# Minibinder substitutions against a schistosome dynein light chain

The binder covers a surface of dynein light chain from Schistosomatidae made up of β-strands, their neighbouring loops and one face of a helix. This surface offers backbone groups for strand pairing among hydrophobic and charged side chains.

Target sequence: MANGMAIDKSRAVIDKSDMLPEMEDDAVYVAANAMEKHNIDMHIASYIKHEFDRKYKPTWNCIVGKNFGSFIHHDRGGFVSFRLNGLNVLLFKLG

Starting binder, 64 residues: MIEVKQENVEAAIVITNKDGEELEIVPVKVEGVIKTLIKRDGEWELIASQPDTGDKPPAFVEIN

Predicted starting complex, target first:
């Protein structure tokens, strides 16, 4: 019997993405799990980055915060920006 | 010794550079100043400090 993890995708707002839908959903799932386990933004960002490196191979990068701007270059199909639980999450592959 | 309080963190940045080194960077807002800290060998080091002028956004991250 597997422990279920609650995924409430209705709480996420995708701001920008070039990911395929399955990967996009997984990004939200991983972020939700990170936020259930951690309340420190650095730990959340690290969790998301490492999970994506593991699942989709290096190299992923992650930024988590309440209010920041960005200008980034990313590999095609490796970018998502969304809001979840009052935090902005930017996850992207470069290299 | 520099301590980071989560309430002051503007953004938490985790990136891997070209040498494969994972960098942990936080711009923090303290008393009208934005201090940019990087974690080296388990300790936070100050690498930049600038006045918080109120321009938007308070933290801006550029990655090429």
């Amino acid at each position: 019997m597997a422990n279920g993890m609650a995924i409430d995708k209705s709480r996420a707002v995708i701001d920008k993405s070039d990911m395929l839908p399955e990967m996009e959903d997984d990004a939200v799932y991983v972020a939700a799990n990170a936020m259930e386990k951690h309340n420190i933004d650095m730990h959340i960002a690290s969790y998301i980055k490492h999970e994506f490196d593991r699942k989709y191979k290096p190299t992923w990068n992650c930024i988590v915060g309440k209010n920041f701007g960005s200008f980034i270059h990313h590999d095609r199909g490796g970018f998502v920006s969304f809001r979840l639980n009052g935090l902005n999450v930017l996850l992207f592959k470069l290299g | 010794m520099i301590e980071v309080k989560q309430e002051n963190v503007e953004a938490a940045i985790v990136i891997t550079n070209k040498d494969g080194e994972e960098l942990e960077i936080v711009p923090v807002k303290v008393e009208g100043v934005i201090k940019t800290l990087i974690k080296r060998d388990g300790e936070w080091e100050l690498i930049a400090s600038q006045p918080d002028t109120g321009d938007k956004p308070p933290a801006f991250v550029e990655i090429n």

The binder's first strand, Ala11 to Thr16, pairs with the backbone of target Cys62 and Val64. Its fifth strand, Ala59 to Ile63, pairs with target Gly69, Phe71 and His73, and its second strand rests against the helix. All structures and outcomes here are computed predictions, untested by experiment. Each variant is made from the incumbent, the best design so far, and is compared with it.

1. A11L and E24Q replace first-strand Ala11, which lies against target Phe68, and second-strand Glu24, which lies against target Met42. The sequence containing them is predicted to bind more loosely, and both are dropped. The new residues keep the same partners, so the contacts do not explain the loss.

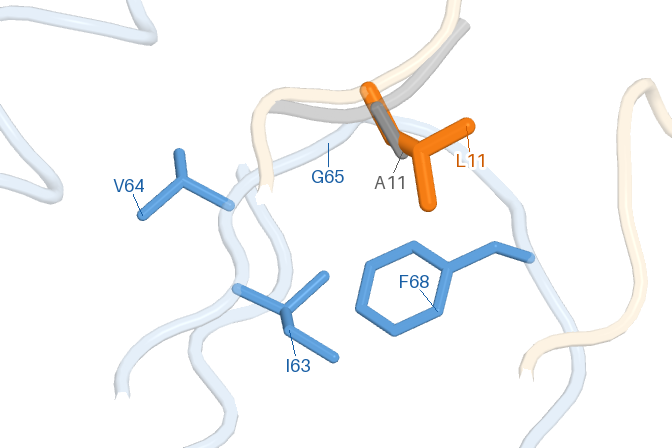
A11L near target Ile63, Val64, Gly65 and Phe68, with the old side chain gray, the new one orange and target residues blue. Throughout, dashed lines are the polar contacts of just the one model drawn; the text goes by what most predictions agree on, which may be fewer bonds.

2. P58N changes a loop proline that touches target Asn67, and F60Q a fifth-strand phenylalanine spanning target Gly69, Ser70 and Phe71. The variant is predicted to associate about as readily as the incumbent, which stays. Asn58 only grazes target Asn67 and Gln60 retains just target Gly69, suggesting that neither ring is essential.

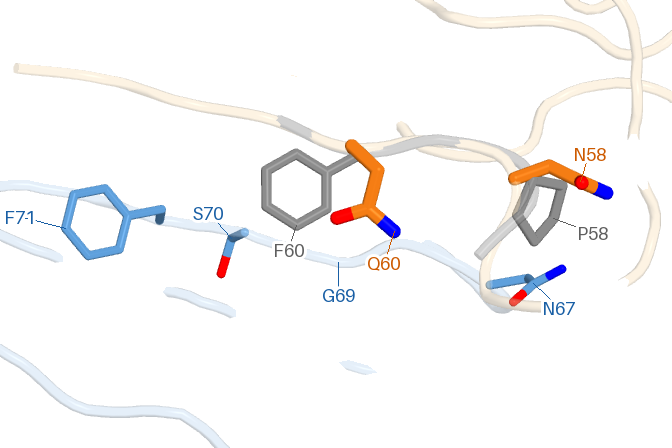
F60Q and P58N beside target Asn67, Gly69, Ser70 and Phe71.

3. E10K alters a loop residue that brushes target Gly65, Lys66 and Asn67. V61T alters a fifth-strand valine that contacts target Ile63 and pairs with target Gly69 and Phe71. Computationally, this binder compares unfavorably with the incumbent and is set aside. Lys10 remains peripheral, while Thr61 touches target Phe71 but loses the valine's contacts, and binder Phe60 leaves target Gly69 and Ser70. A polar group at a hydrophobic contact may unsettle the strand, though E10K could contribute.

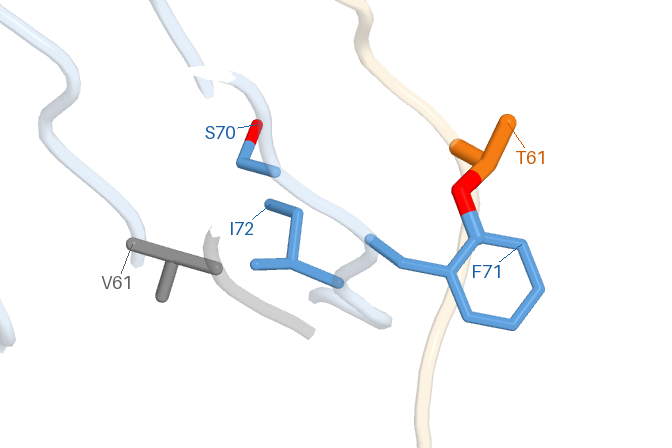
V61T near target Ser70, Phe71 and Ile72, with the old binder laid onto the new pose.

4. Q6D replaces a loop glutamine that rests on target Ile40 and Asp41 and hydrogen-bonds to the latter's backbone and side chain. E24A trims the residue beside target Met42. The model indicates that the pair likely diminishes binding, so it is not kept. Asp6 has no stable contact, whereas Ala24 still meets target Met42, joined by binder Lys39 and Trp44. Aspartate may be too short to reach the glutamine's partners.

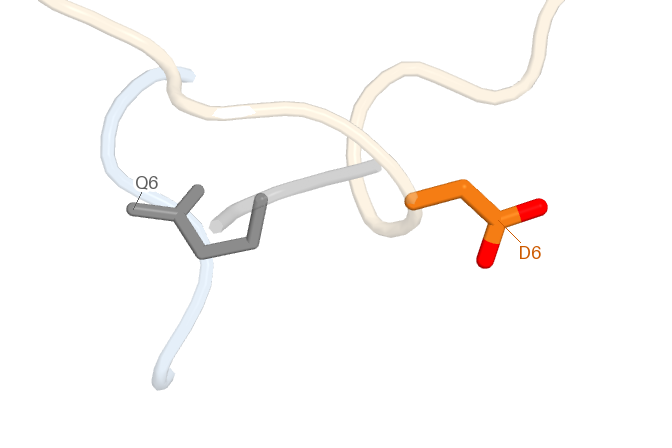
Q6D with the old binder laid onto the new pose and no target residue close enough to draw.

5. I15T changes a first-strand residue touching target Asn61, and V61I enlarges the valine against target Ile63. The sequence is predicted to bind more loosely, and the incumbent stands. Thr15 adds a hydrogen bond to target Asn61, and Ile61 keeps its strand pairing while also reaching target Phe68. These apparent gains leave the result unexplained.

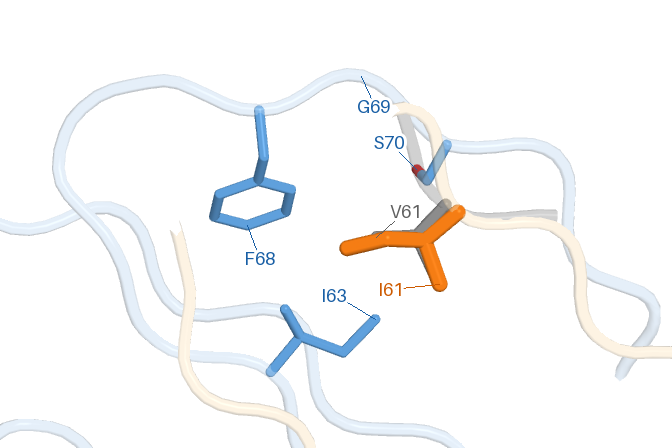
V61I among target Ile63, Phe68, Gly69 and Ser70.

6. V14I enlarges a first-strand valine that pairs with target Cys62 and fits against helix residues Ala45, Ser46 and Lys49 of the target. E24P replaces the glutamate at target Met42. The variant is predicted to associate far less readily and is discarded. The model cannot place it reliably. Isoleucine may crowd the helix, or proline, which lacks a backbone NH, may disrupt the second strand.

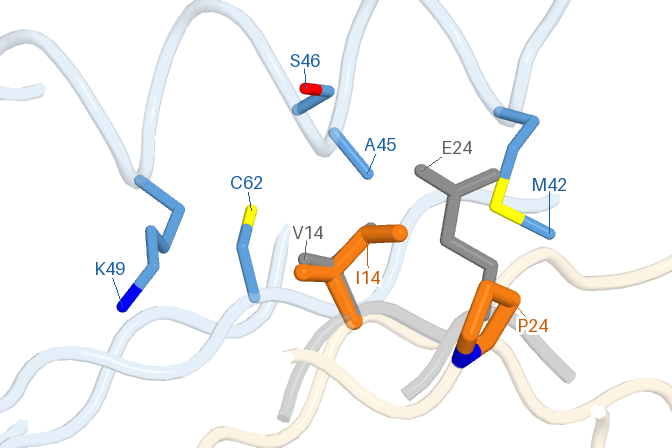
V14I and E24P with target Met42, Ala45, Ser46, Lys49 and Cys62.

7. E24D shortens the side chain at target Met42. I63F replaces a fifth-strand isoleucine that pairs with target Phe71 and His73 and contacts target Ile72 and Phe92. Computationally, the binder compares very unfavorably with the incumbent, which remains. Asp24 keeps its partner. Phe63 meets target Phe92 and Leu94 but loses the backbone pairing, and binder Phe60 leaves target Gly69 and Ser70. The bulkier ring plausibly displaces the strand.

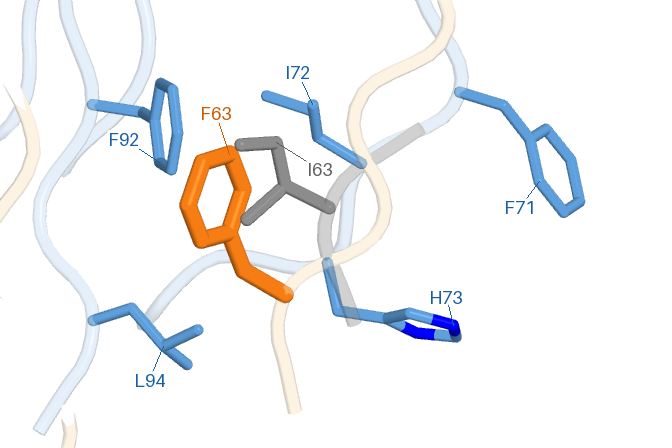
I63F near target Phe71, Ile72, His73, Phe92 and Leu94.

8. V9Y changes a loop valine that skims target Asp41, and F60Q removes the ring lying over target Gly69 to Phe71. According to the model, the pair likely weakens binding, and it is dropped. Tyr9 and Gln60 make only glancing contacts, although binder Glu10 gains a backbone hydrogen bond with target Asn67. Since F60Q is tolerated in variant 2, tyrosine is the likelier cause, but no mechanism is evident.

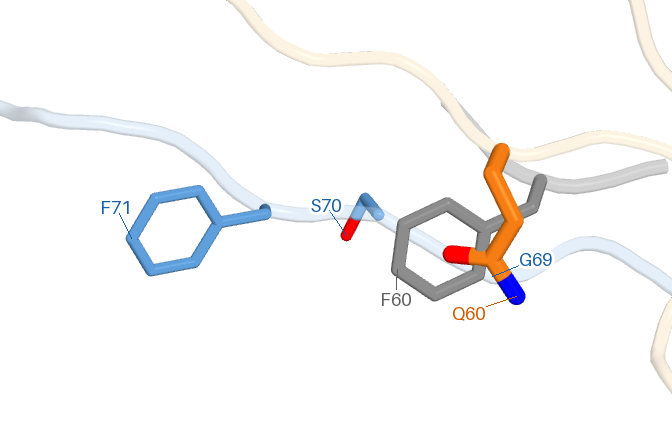
F60Q beside target Gly69, Ser70 and Phe71.

9. A12L enlarges a first-strand alanine that sits against target Asp41 and Met42 and pairs with target Val64. E24N changes another neighbour of that methionine. The sequence is predicted to bind far more loosely and is rejected. No dependable bound arrangement emerges, perhaps because leucine cannot fit beside the helix while the strands stay paired.

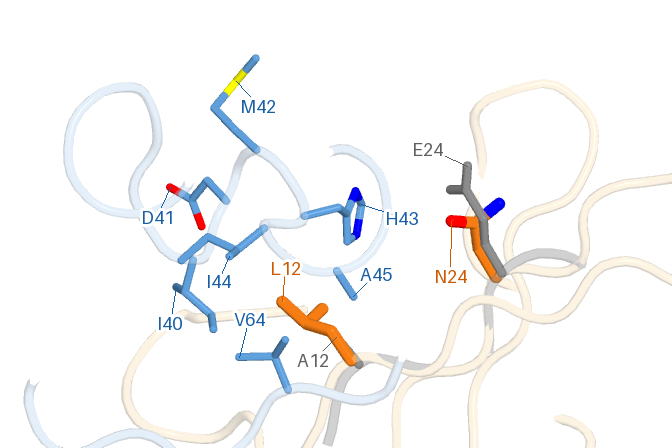
A12L and E24N with target Ile40 through Ala45 and Val64.

10. E10D and N64D change loop residues in faint contact with the target, the first at Gly65 to Asn67 and the second at Phe71, His73 and Leu94. The variant is expected to associate less readily, so the incumbent stays. Asp10 gains backbone hydrogen bonds with target Lys66 and Asn67, but Asp64 holds no steady contact and binder Gln6 lets go of target Asp41. That loss may outweigh the gain.

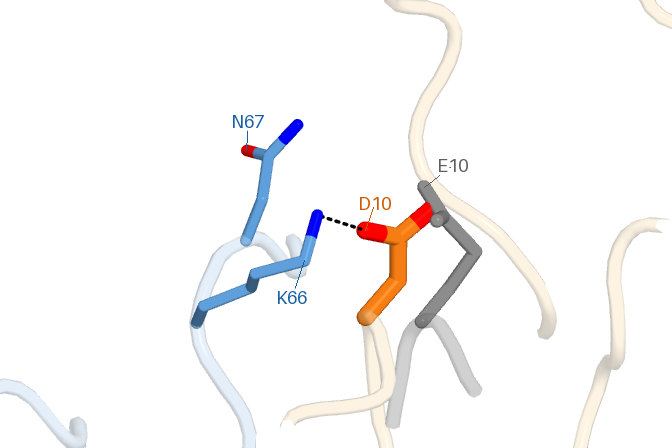
E10D beside target Lys66 and Asn67.

11. F60N and E62R replace fifth-strand residues that both touch target Phe71, with Phe60 also covering target Gly69 and Ser70. Computationally, the binder performs comparably to the incumbent and does not replace it. Both new residues merely brush the target, which suggests that these side chains contribute little.

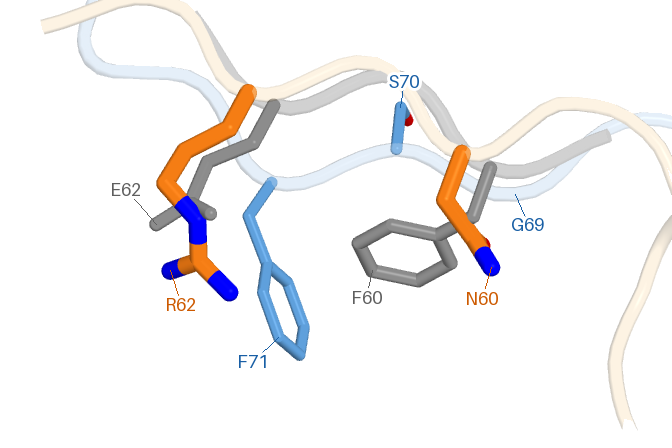
F60N and E62R near target Gly69, Ser70 and Phe71.

12. Q6V replaces the glutamine bonded to target Asp41, and V61D the valine against target Ile63. In the model, the pair likely diminishes binding greatly, and it is discarded. The binder's position becomes uncertain. Burying a charge at a hydrophobic contact is probably costly, and the side chain of Val6 cannot hydrogen-bond, so either could be responsible.

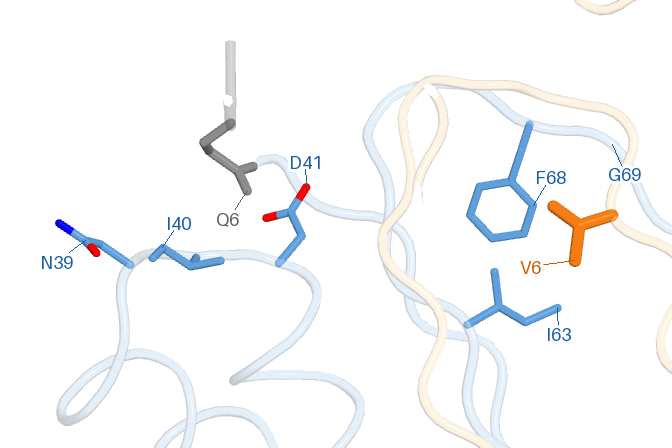
Q6V laid onto the earlier design's pose, with target Asn39, Ile40, Asp41, Ile63, Phe68 and Gly69.

13. A11S and F60Y each add a hydroxyl, one beside target Phe68 and the other on the ring over target Gly69 to Phe71. The sequence is predicted to bind far more loosely and is not kept. Ser11 still touches target Phe68, and Tyr60 loses only target Phe71. Such modest changes do not account for so large a drop.

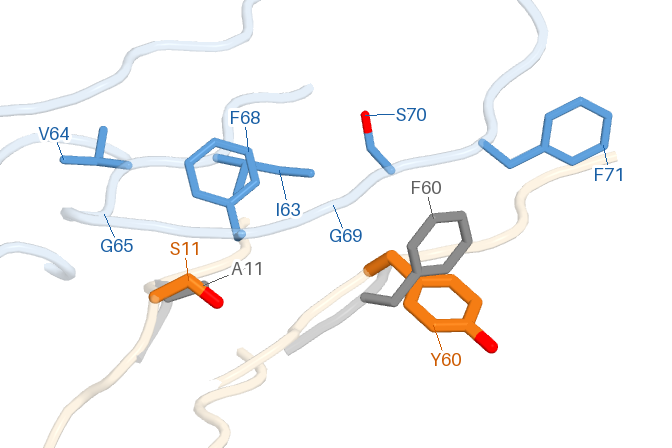
F60Y and A11S with target Ile63 to Gly65 and Phe68 to Phe71.

14. A12W and E24Y put aromatic rings at two positions that touch target Met42, the first of which also meets target Asp41 and Val64. The variant is predicted to associate far less readily and is dropped. It has no trustworthy placement. As in variant 9, crowding at binder position 12 is plausible, although the second substitution confounds the comparison.

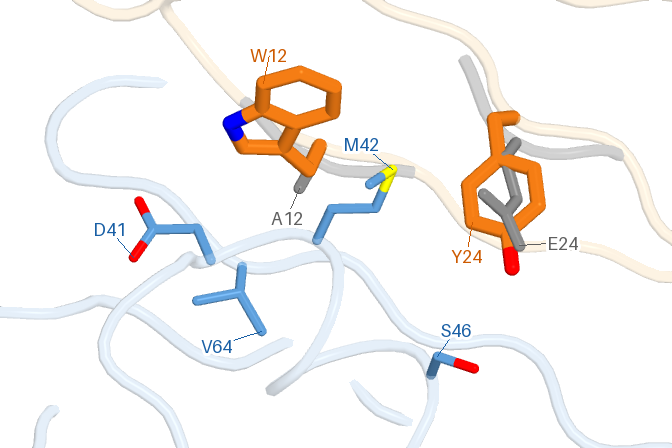
A12W and E24Y with target Asp41, Met42, Ser46 and Val64.

15. A59K replaces a fifth-strand alanine paired with target Gly69, and E62R the glutamate on target Phe71. The model suggests that they reduce binding, and the incumbent stands. Neither new residue holds a contact, and binder Phe60 loses target Gly69 and Ser70. E62R is tolerated in variant 11, so suspicion falls on Lys59 or on the combined positive charge.

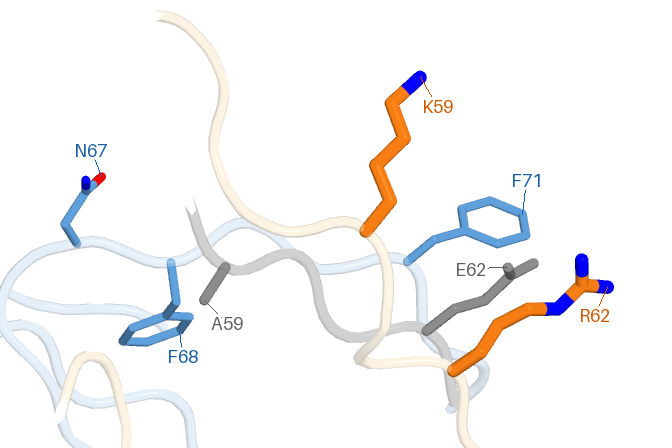
E62R and A59K near target Asn67, Phe68 and Phe71.

16. Q6E turns the amide at target Ile40 and Asp41 into an acid, and V61I extends the valine at target Ile63. The sequence is predicted to bind more tightly and becomes the incumbent. Glu6 retains target Ile40 and the hydrogen bond to the backbone of target Asp41, despite their like charges. Ile61 keeps its pairing and adds target Phe68. Fuller hydrophobic packing may help, but the same contact appears in variant 5, so neither substitution earns the credit alone.

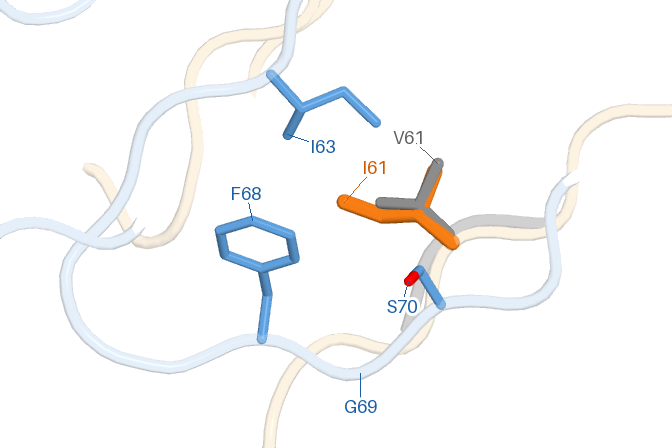
V61I with target Ile63, Phe68, Gly69 and Ser70.

17. A12L and E24D, made on the new incumbent, change the alanine at target Asp41, Met42 and Val64 and the glutamate at target Met42. Computationally, the binder compares very unfavorably and is rejected. Once again, a variant with a larger residue at position 12 cannot be placed with confidence, supporting the inference that space there is tight.

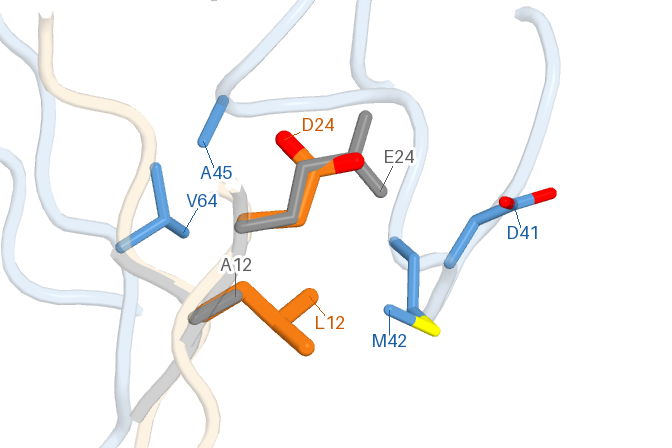
A12L and E24D with target Asp41, Met42, Ala45 and Val64.

18. E10Q neutralizes the loop residue that skims target Gly65 to Phe68, and F60Q replaces the ring over target Gly69 to Phe71. The variant is predicted to associate more readily, and both substitutions are kept. Gln10 forms backbone hydrogen bonds with target Lys66 and Asn67, binder Pro57 gains contact with that asparagine, and Gln60 retains target Gly69. Closer engagement of the target loop may explain the gain, although variant 10 shows that such bonds are not sufficient.

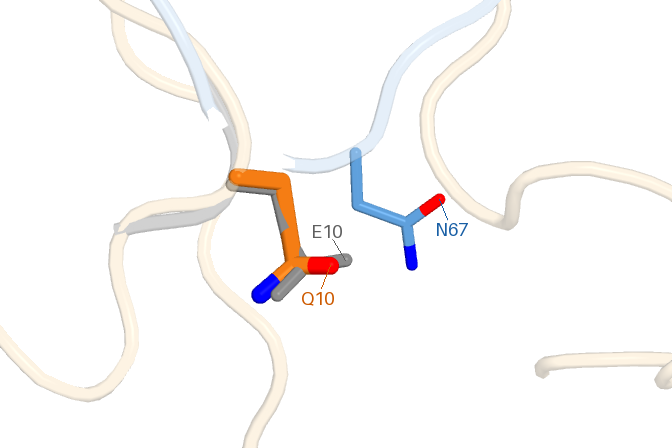
E10Q beside target Asn67.

The best design overall is variant 18, which carries Q6E, E10Q, F60Q and V61I. It is predicted to bind far better than the starting design, with a confidently modelled interface.

Final sequence: MIEVKEENVQAAIVITNKDGEELEIVPVKVEGVIKTLIKRDGEWELIASQPDTGDKPPAQIEIN

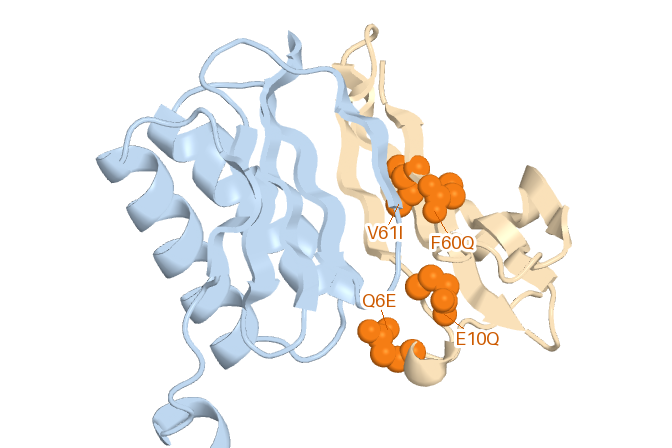
The whole final complex, with the target pale blue, the binder pale orange and side chains that differ from the start as orange spheres.

The predictions favor a binder whose first and fifth strands both stay paired with the target's backbone. On the first strand, they favor alanine at 11 and 12 and valine at 14. Every variant with a bulky residue at 12 fares far worse, though each also changes position 24. Binder Ile13, Thr16 and Glu22 make contacts but are untested. On the fifth strand, the preference is for alanine at 59 and aliphatic side chains at 61 and 63, with Ile61 against target Ile63 and Phe68, and binder Ile63 against target Ile72 and Phe92. Positions 60 and 62 can accept polar residues.

In the binder's loops, the predictions favor glutamine or glutamate at 6, long enough to reach the backbone of target Asp41, and glutamine at 10 alongside Gln60. Glutamate is the safest choice at 24, since every variant replacing it ranks lower. Besides bulk at 12, they argue against polar or charged residues at 61, phenylalanine at 63 and lysine at 59. Because all substitutions come in pairs, each single-position preference remains an inference.